Interviewer: What is the target here?
Designer: Ribosome maturation factor RimM from an *Erysipelothrix* species, possibly just one domain of it. RimM proteins help assemble the small ribosomal subunit in bacteria.
Interviewer: Its sequence is: MTRLKIGTITKTIGLQGVCRVYSNTDFLEERFKKGNHLYLEDGTRLIVEKATFKGIMVHVKFKEINSIEEAEKYRDIDLYVSEDDLHTLKEDEYYFYELKGCAVFENDQKIGIVTEVIESPAQTLLRIENEDQSFLLPFVKAFVMDVDIEGQRINVKLIEGFL
Designer: The site combines strands, which include the target's E116, I118, L125, L136, L137 and P138, with loops that include Q123, V140, F143, I159 and F162. Most of that surface is greasy, with a few polar groups around it.
Interviewer: The binder is a minibinder of 83 residues, and it starts as: DDDDIQLFAFKDSDGQKLSIYIDPNGNLIIRLGGSNISAKEVKQLGLWPVVLLAIQRGKESDDEAVRKRSKSALKKFKKALNQ

This is the structural model for those sequences.
Amino acid sequence: MTRLKIGTITKTIGLQGVCRVYSNTDFLEERFKKGNHLYLEDGTRLIVEKATFKGIMVHVKFKEINSIEEAEKYRDIDLYVSEDDLHTLKEDEYYFYELKGCAVFENDQKIGIVTEVIESPAQTLLRIENEDQSFLLPFVKAFVMDVDIEGQRINVKLIEGFL
Amino acid sequence: DDDDIQLFAFKDSDGQKLSIYIDPNGNLIIRLGGSNISAKEVKQLGLWPVVLLAIQRGKESDDEAVRKRSKSALKKFKKALNQ
């Protein structure tokens, strides 16, 4: 089973074993919710006891780590979630290579074509291009309303609520 | 700067790094490849949807300071995008 990297322990905070974690995942607050299981590369399980979020820096107290000495052993160590433990609505799974070439529409107006799909552990991005512009769109429900692979069409909503 | 709050970091396939911070006054600091870039450059490079998402997530943070700075940053950024 695959595990997804969600961050790296970068620093210890205080004397009680709090770890500072650098994370750039979509579901930051969900992934670090009290009681969640995170894993080291070797499969060691850590249970989130408490998390405080400051942008993409998270101060995490793990149940298993109770001193600065223990926490220092984990400096620069990567953290993972199991796919079985992911919050996921997988009903709309896509082969990302199928997204390349799709026409992108907003309110029935074509705004470009997906020319590149950039995959990363933190965020999948679509590069959308037309004759005049190229821009990167995060592949998230905040922007992507509907995907029709068979019809080669993606409907988006970009700036509503921001203007 | 220790008072800046980082909202986003991304490294593309060519190793180019994009980082987004909010300073204590609610100003966005957007770094690409080690250099600060302006809102005009963000627009020209097509990075504005990524910046908007980062700010929106900051507005939804459990941390009040992050929410407050993010609300201010959104207002300023929307104004810059409309120019």
Designer: One caution covers everything that follows: the structures and the binding results all come out of a model, and none has been measured at the bench.

Interviewer: Trial 1 puts W48I into the starting design. What does W48 touch, and is binding to the target tightened or loosened?
Designer: W48, on helix 2, packs against the target's L158 and I159. With the swap, predicted binding is loosened, by the look of it, so the starting design remains the current lead. The model no longer settles on a dependable placement for I48. Isoleucine is smaller than tryptophan, but one result can't show that size is the cause.

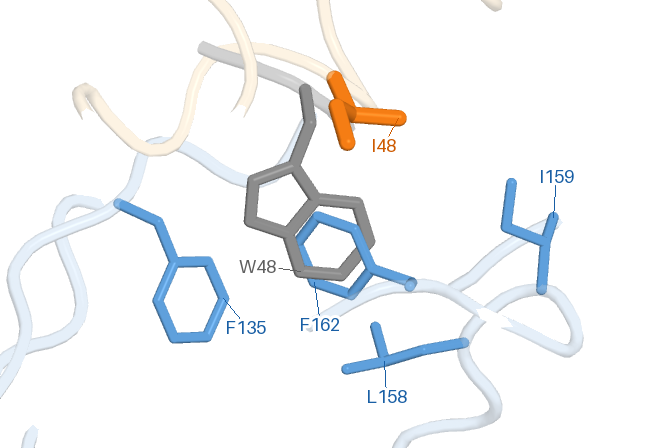
Close-up of W48I, with the target's F135, L158, I159 and F162 drawn. These views use one predicted model apiece and draw its polar contacts as dashes; the description keeps to bonds found in a majority of the models.

Interviewer: Trial 2 is L74F. What does L74 do, and what is the binding consequence?
Designer: L74, on helix 3, rests against the target's F162. The predicted consequence is decline, and a large one, so the swap is dropped. No reliable placement survives for F74. Both side chains are greasy, so lost greasiness can't be the reason; perhaps the bulkier ring fits poorly.

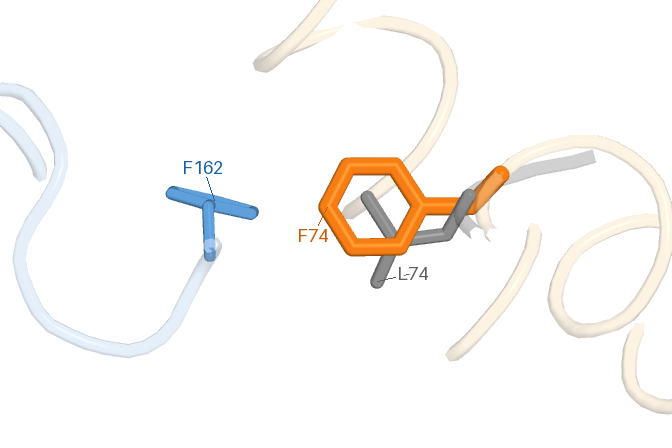
Close-up of L74F, the variant laid onto the earlier design's pose, with the target's F162 drawn.

Interviewer: Trial 3 is V42A, on helix 1. What happens to binding of the target when the binder carries it?
Designer: V42 has no lasting contact with the target. Binding probably stays level, according to the model, and the current lead is unchanged. A42 makes no lasting contact either, which fits a quiet result.

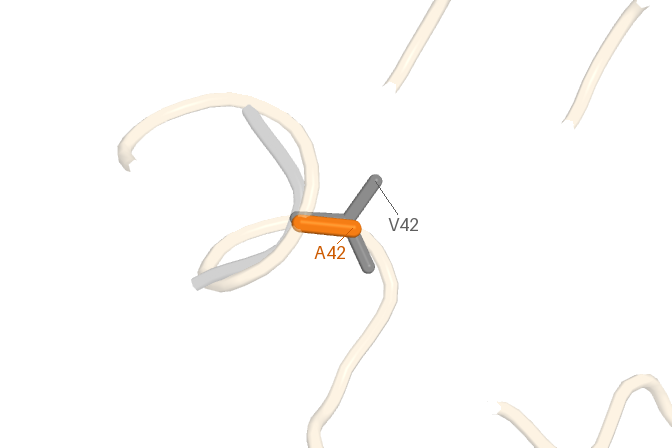
Close-up of V42A, the old binder laid onto the new pose; no target residue is close enough to be drawn.

Interviewer: Trial 4 makes three swaps at once: L52Y, L53F and L81M. What do the old residues touch, and is binding tightened or loosened?
Designer: On helix 2, L52 packs on the target's F162, and L53 on its P138, V140 and F143. L81, on helix 3, has no steady contact. Predicted binding is tightened, by the look of it, and all three swaps carry forward as the current lead.
Interviewer: What changes at the interface?
Designer: Y52 reaches the target's I159 as well as F162. F53 covers Q123, P138 and V140, and M81 meets F162. Elsewhere, the binder's F8 gains A122, F10 gains L136, and S13 hydrogen-bonds to E116. Larger aromatic side chains plausibly cover more of this greasy surface, but the swaps come together, so none can claim the credit.

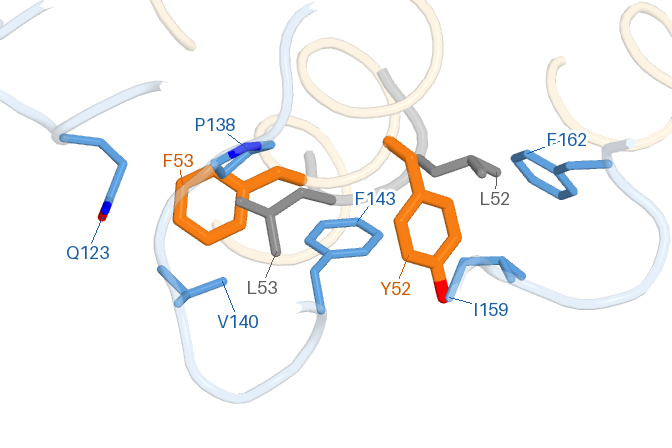
Close-up of L52Y and L53F, with the target's Q123, P138, V140, F143, I159 and F162 drawn.

Interviewer: Trial 5 is F10D, on strand 1. Describe the binding consequence.
Designer: F10 sits against the target's I118, L125 and L136. The predicted word is decline, again a large one, and F10 stays. D10 has no dependable placement. The likely reason is that a negative charge suits three greasy neighbors badly.

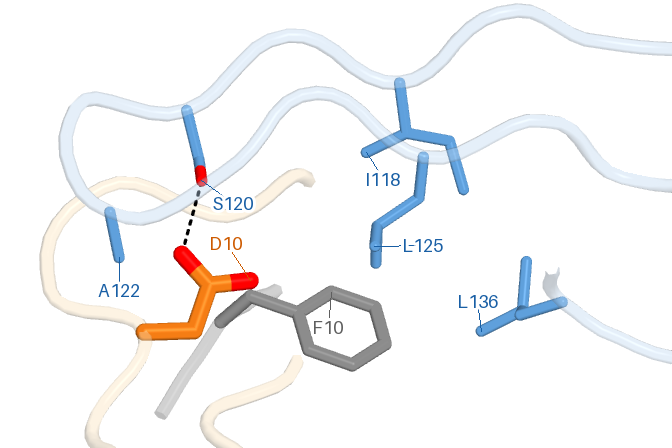
Close-up of F10D, with the target's I118, S120, A122, L125 and L136 drawn.

Interviewer: Trial 6 is F53K. What happens to binding of the target when the binder carries that?
Designer: F53 packs on the target's Q123, P138 and V140. Binding probably deteriorates, and by a lot in the model's view, so the current lead keeps F53. The predicted placement falls apart for K53. Lysine swaps a greasy ring for a charged chain, which probably pairs poorly with P138 and V140.

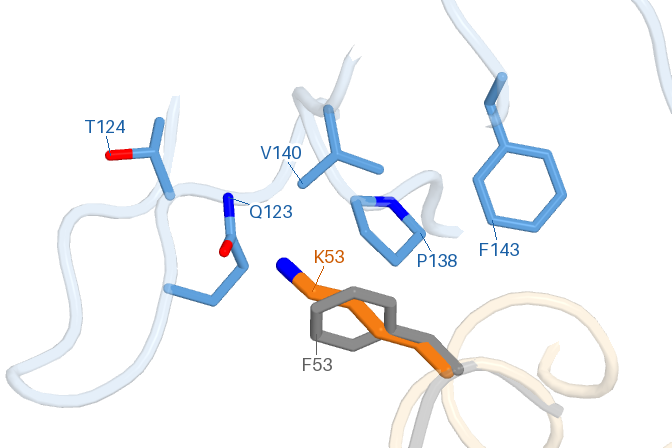
Close-up of F53K, the variant laid onto the earlier design's pose, with the target's Q123, T124, P138, V140 and F143 drawn.

Interviewer: Trial 7 is N82K, near the end of helix 3. Is binding tightened or loosened?
Designer: N82 only grazes the target's G161 and F162. Seemingly neither, the model suggests, and the swap isn't carried forward. K82 has no steady contact, so little appears to be lost with that marginal touch.

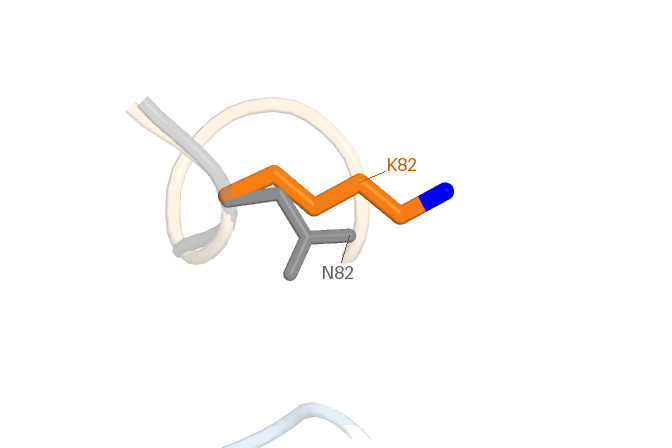
Close-up of N82K, the old binder laid onto the new pose; no target residue is close enough to be drawn.

Interviewer: Trial 8 returns to W48I, now on the current lead with Y52, F53 and M81. What is the binding consequence?
Designer: In this setting W48 packs on the target's L158 and F162. The predicted word is improvement, so I48 joins the current lead.
Interviewer: The same swap loosens predicted binding in trial 1. What differs?
Designer: The surroundings. I48 keeps F162 but not L158, while the binder's Y52 gains the target's F143 and V50 loses P138. Perhaps the smaller side chain sits better beside the residues introduced in trial 4, but the contacts don't settle it.

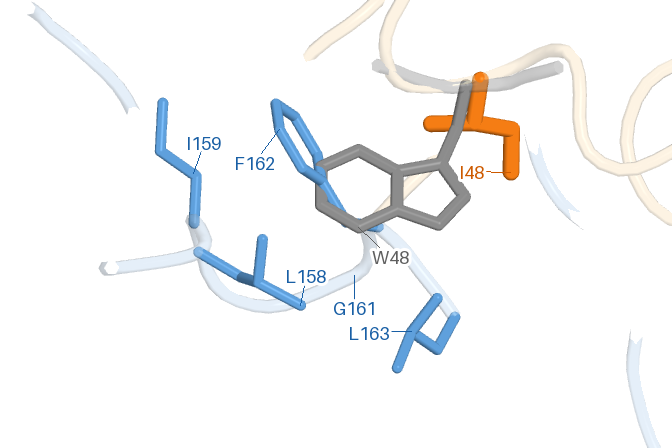
Close-up of W48I in the trial 8 setting, with the target's L158, I159, G161, F162 and L163 drawn.

Interviewer: Trial 9 is Y52V. What happens to binding of the target when the binder carries it?
Designer: Y52 touches the target's F143, I159 and F162. Binding probably deteriorates, so Y52 stays. V52 still packs on I159 and F162 but not F143. Valine is smaller and has no ring, so it likely covers less of the greasy patch.

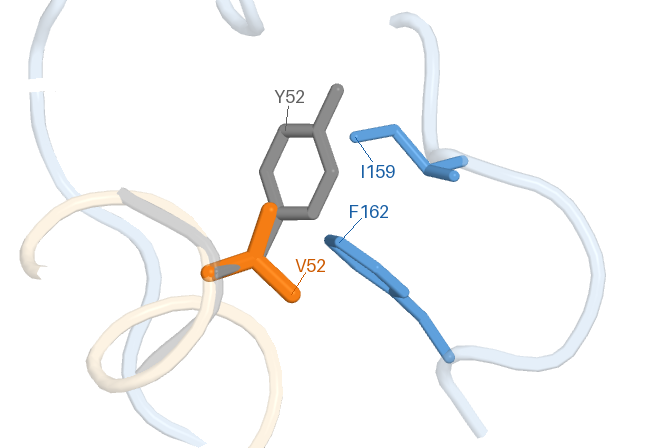
Close-up of Y52V, the old binder laid onto the new pose, with the target's I159 and F162 drawn.

Interviewer: Trial 10 is A39L, on helix 1. Is binding tightened or loosened?
Designer: A39 has no steady contact with the target. Even so, predicted binding is tightened, by the look of it, and L39 enters the current lead. L39 doesn't touch the target steadily either, so the contacts don't explain the gain. A larger greasy side chain might steady the binder itself, but that is only a guess.

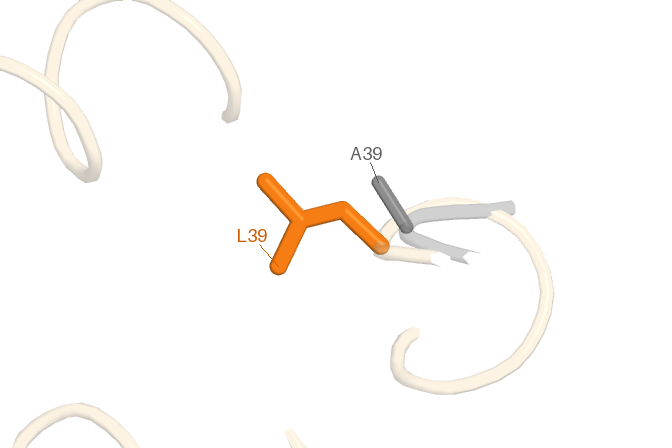
Close-up of A39L; no target residue is close enough to be drawn.

Interviewer: Trial 11 is S19Q, on strand 2. What is the binding consequence?
Designer: S19 has no steady target contact. The predicted word is none, and S19 stays. Q19 is longer but also polar, and it makes no steady contact either.

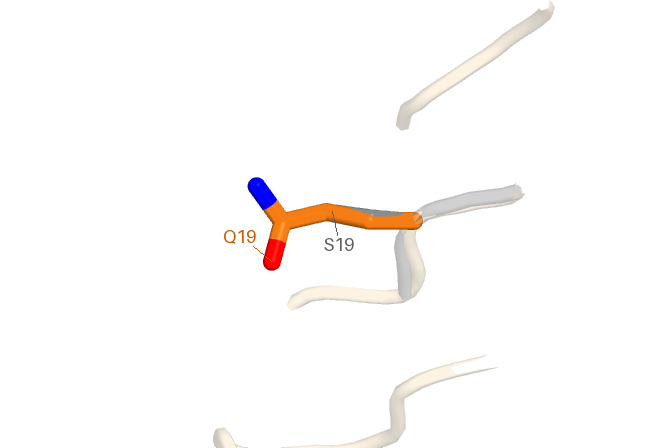
Close-up of S19Q, the old binder laid onto the new pose; no target residue is close enough to be drawn.

Interviewer: Trial 12 is L18F, next door on strand 2. What happens to binding of the target with this one?
Designer: L18 isn't in steady contact with the target. Binding probably stays level, and the current lead is unchanged. F18 adds a ring, but not at a place where it meets the target.

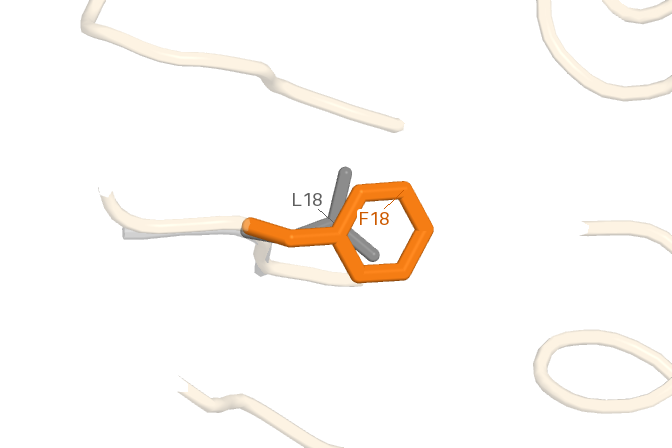
Close-up of L18F; no target residue is close enough to be drawn.

Interviewer: Trial 13 is F10Y. Is binding tightened or loosened?
Designer: F10 packs on the target's I118, L125 and L136. Predicted binding is loosened, by the look of it, so F10 stays. Y10 keeps all three contacts, so the contact list doesn't explain the drop. Tyrosine's extra hydroxyl is polar, and that may cost something among greasy neighbors.

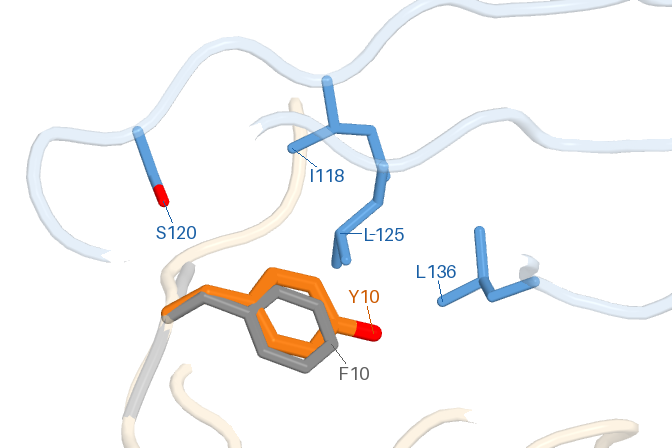
Close-up of F10Y, with the target's I118, S120, L125 and L136 drawn.

Interviewer: Trial 14 combines Y21L, I55L and D62K. What is the binding consequence?
Designer: None of the three old residues touches the target steadily. The predicted word is none, and the set isn't carried forward. The new residues make no steady contact either. Elsewhere, F8 gains the target's L125 and M81 gains F162, while S13 loses its hydrogen bond to E116. Those shifts may offset one another, and the swaps can't be judged singly.

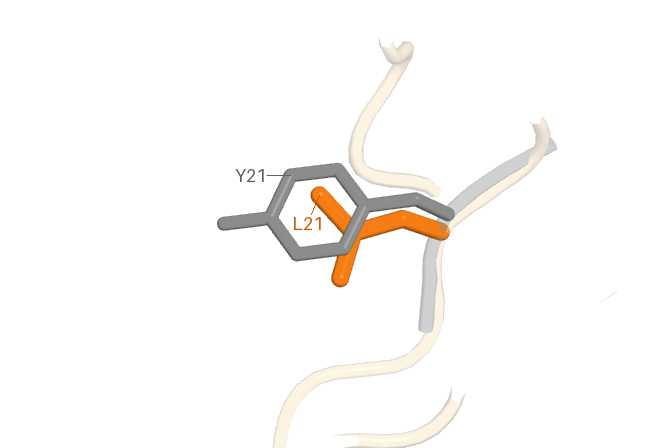
Close-up of Y21L; no target residue is close enough to be drawn.

Interviewer: Trial 15 is G46L, in the loop before helix 2. What happens to binding of the target when the binder carries it?
Designer: G46 pairs backbone to backbone with the target's L136 through a hydrogen bond. Binding probably deteriorates, and badly, so G46 stays. L46 has no dependable placement. Glycine has no side chain, so leucine's added bulk probably disturbs this close approach.

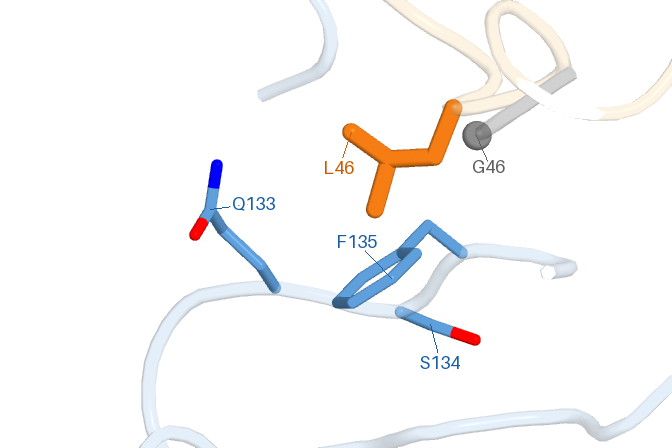
Close-up of G46L, the variant laid onto the earlier design's pose, with the target's Q133, S134 and F135 drawn.

Interviewer: Trial 16 joins F10Y, K11E and F53V. What do the old residues touch, and is binding tightened or loosened?
Designer: F10 packs on the target's I118, L125 and L136, K11 just brushes I118, and F53 covers Q123, P138, V140 and F143. Predicted binding is loosened, by the look of it, and none of the swaps is kept. Y10 holds its contacts, E11 has none that last, and V53 keeps only P138 and F143. F10Y also looks unfavorable alone in trial 13, but the shares of K11E and F53V can't be separated.

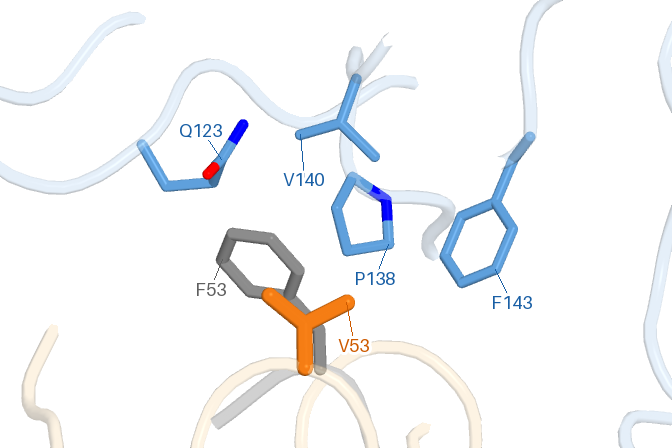
Close-up of F53V, with the target's Q123, P138, V140 and F143 drawn.

Interviewer: So which design leads overall?
Designer: The one from trial 10, carrying W48I, L52Y, L53F, A39L and L81M. It is predicted to bind far better than the starting design, and its modelled interface is a confident one. Its sequence is: DDDDIQLFAFKDSDGQKLSIYIDPNGNLIIRLGGSNISLKEVKQLGLIPVVYFAIQRGKESDDEAVRKRSKSALKKFKKAMNQ

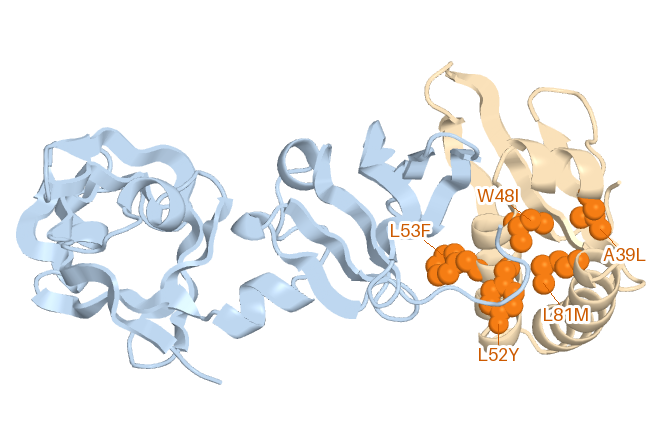
The whole final complex, target in pale blue and binder in pale orange, with the side chains that differ from the start as orange spheres.

Interviewer: What does this target want from a binder?
Designer: The predictions favor greasy side chains at the center. Position 10 wants phenylalanine against the target's I118, L125 and L136: aspartate looks very costly there, and even tyrosine looks worse. Position 53 also favors phenylalanine, near P138, V140 and F143. Lysine fares very badly there, while the evidence against valine is clouded by its companions.
Interviewer: And the rest of helix 2?
Designer: Position 52 favors tyrosine over valine, facing F143, I159 and F162. Its advantage over the original leucine is less certain, since that swap arrives with two others. Position 48 depends on context: isoleucine looks better only once the trial 4 residues are in place. Just before the helix, position 46 favors glycine, whose backbone meets L136; leucine there is best avoided.
Interviewer: What about helix 3 and the positions away from the target?
Designer: At position 74, phenylalanine looks far worse than leucine, though only the starting design tests it. Away from the interface, most swaps look neutral, but A39L is a reminder that a residue needn't touch the target to matter. The broad advice is to match the greasy patch with well-fitted greasy or aromatic side chains, keep charge out of its middle, and retest a swap when its neighbors change.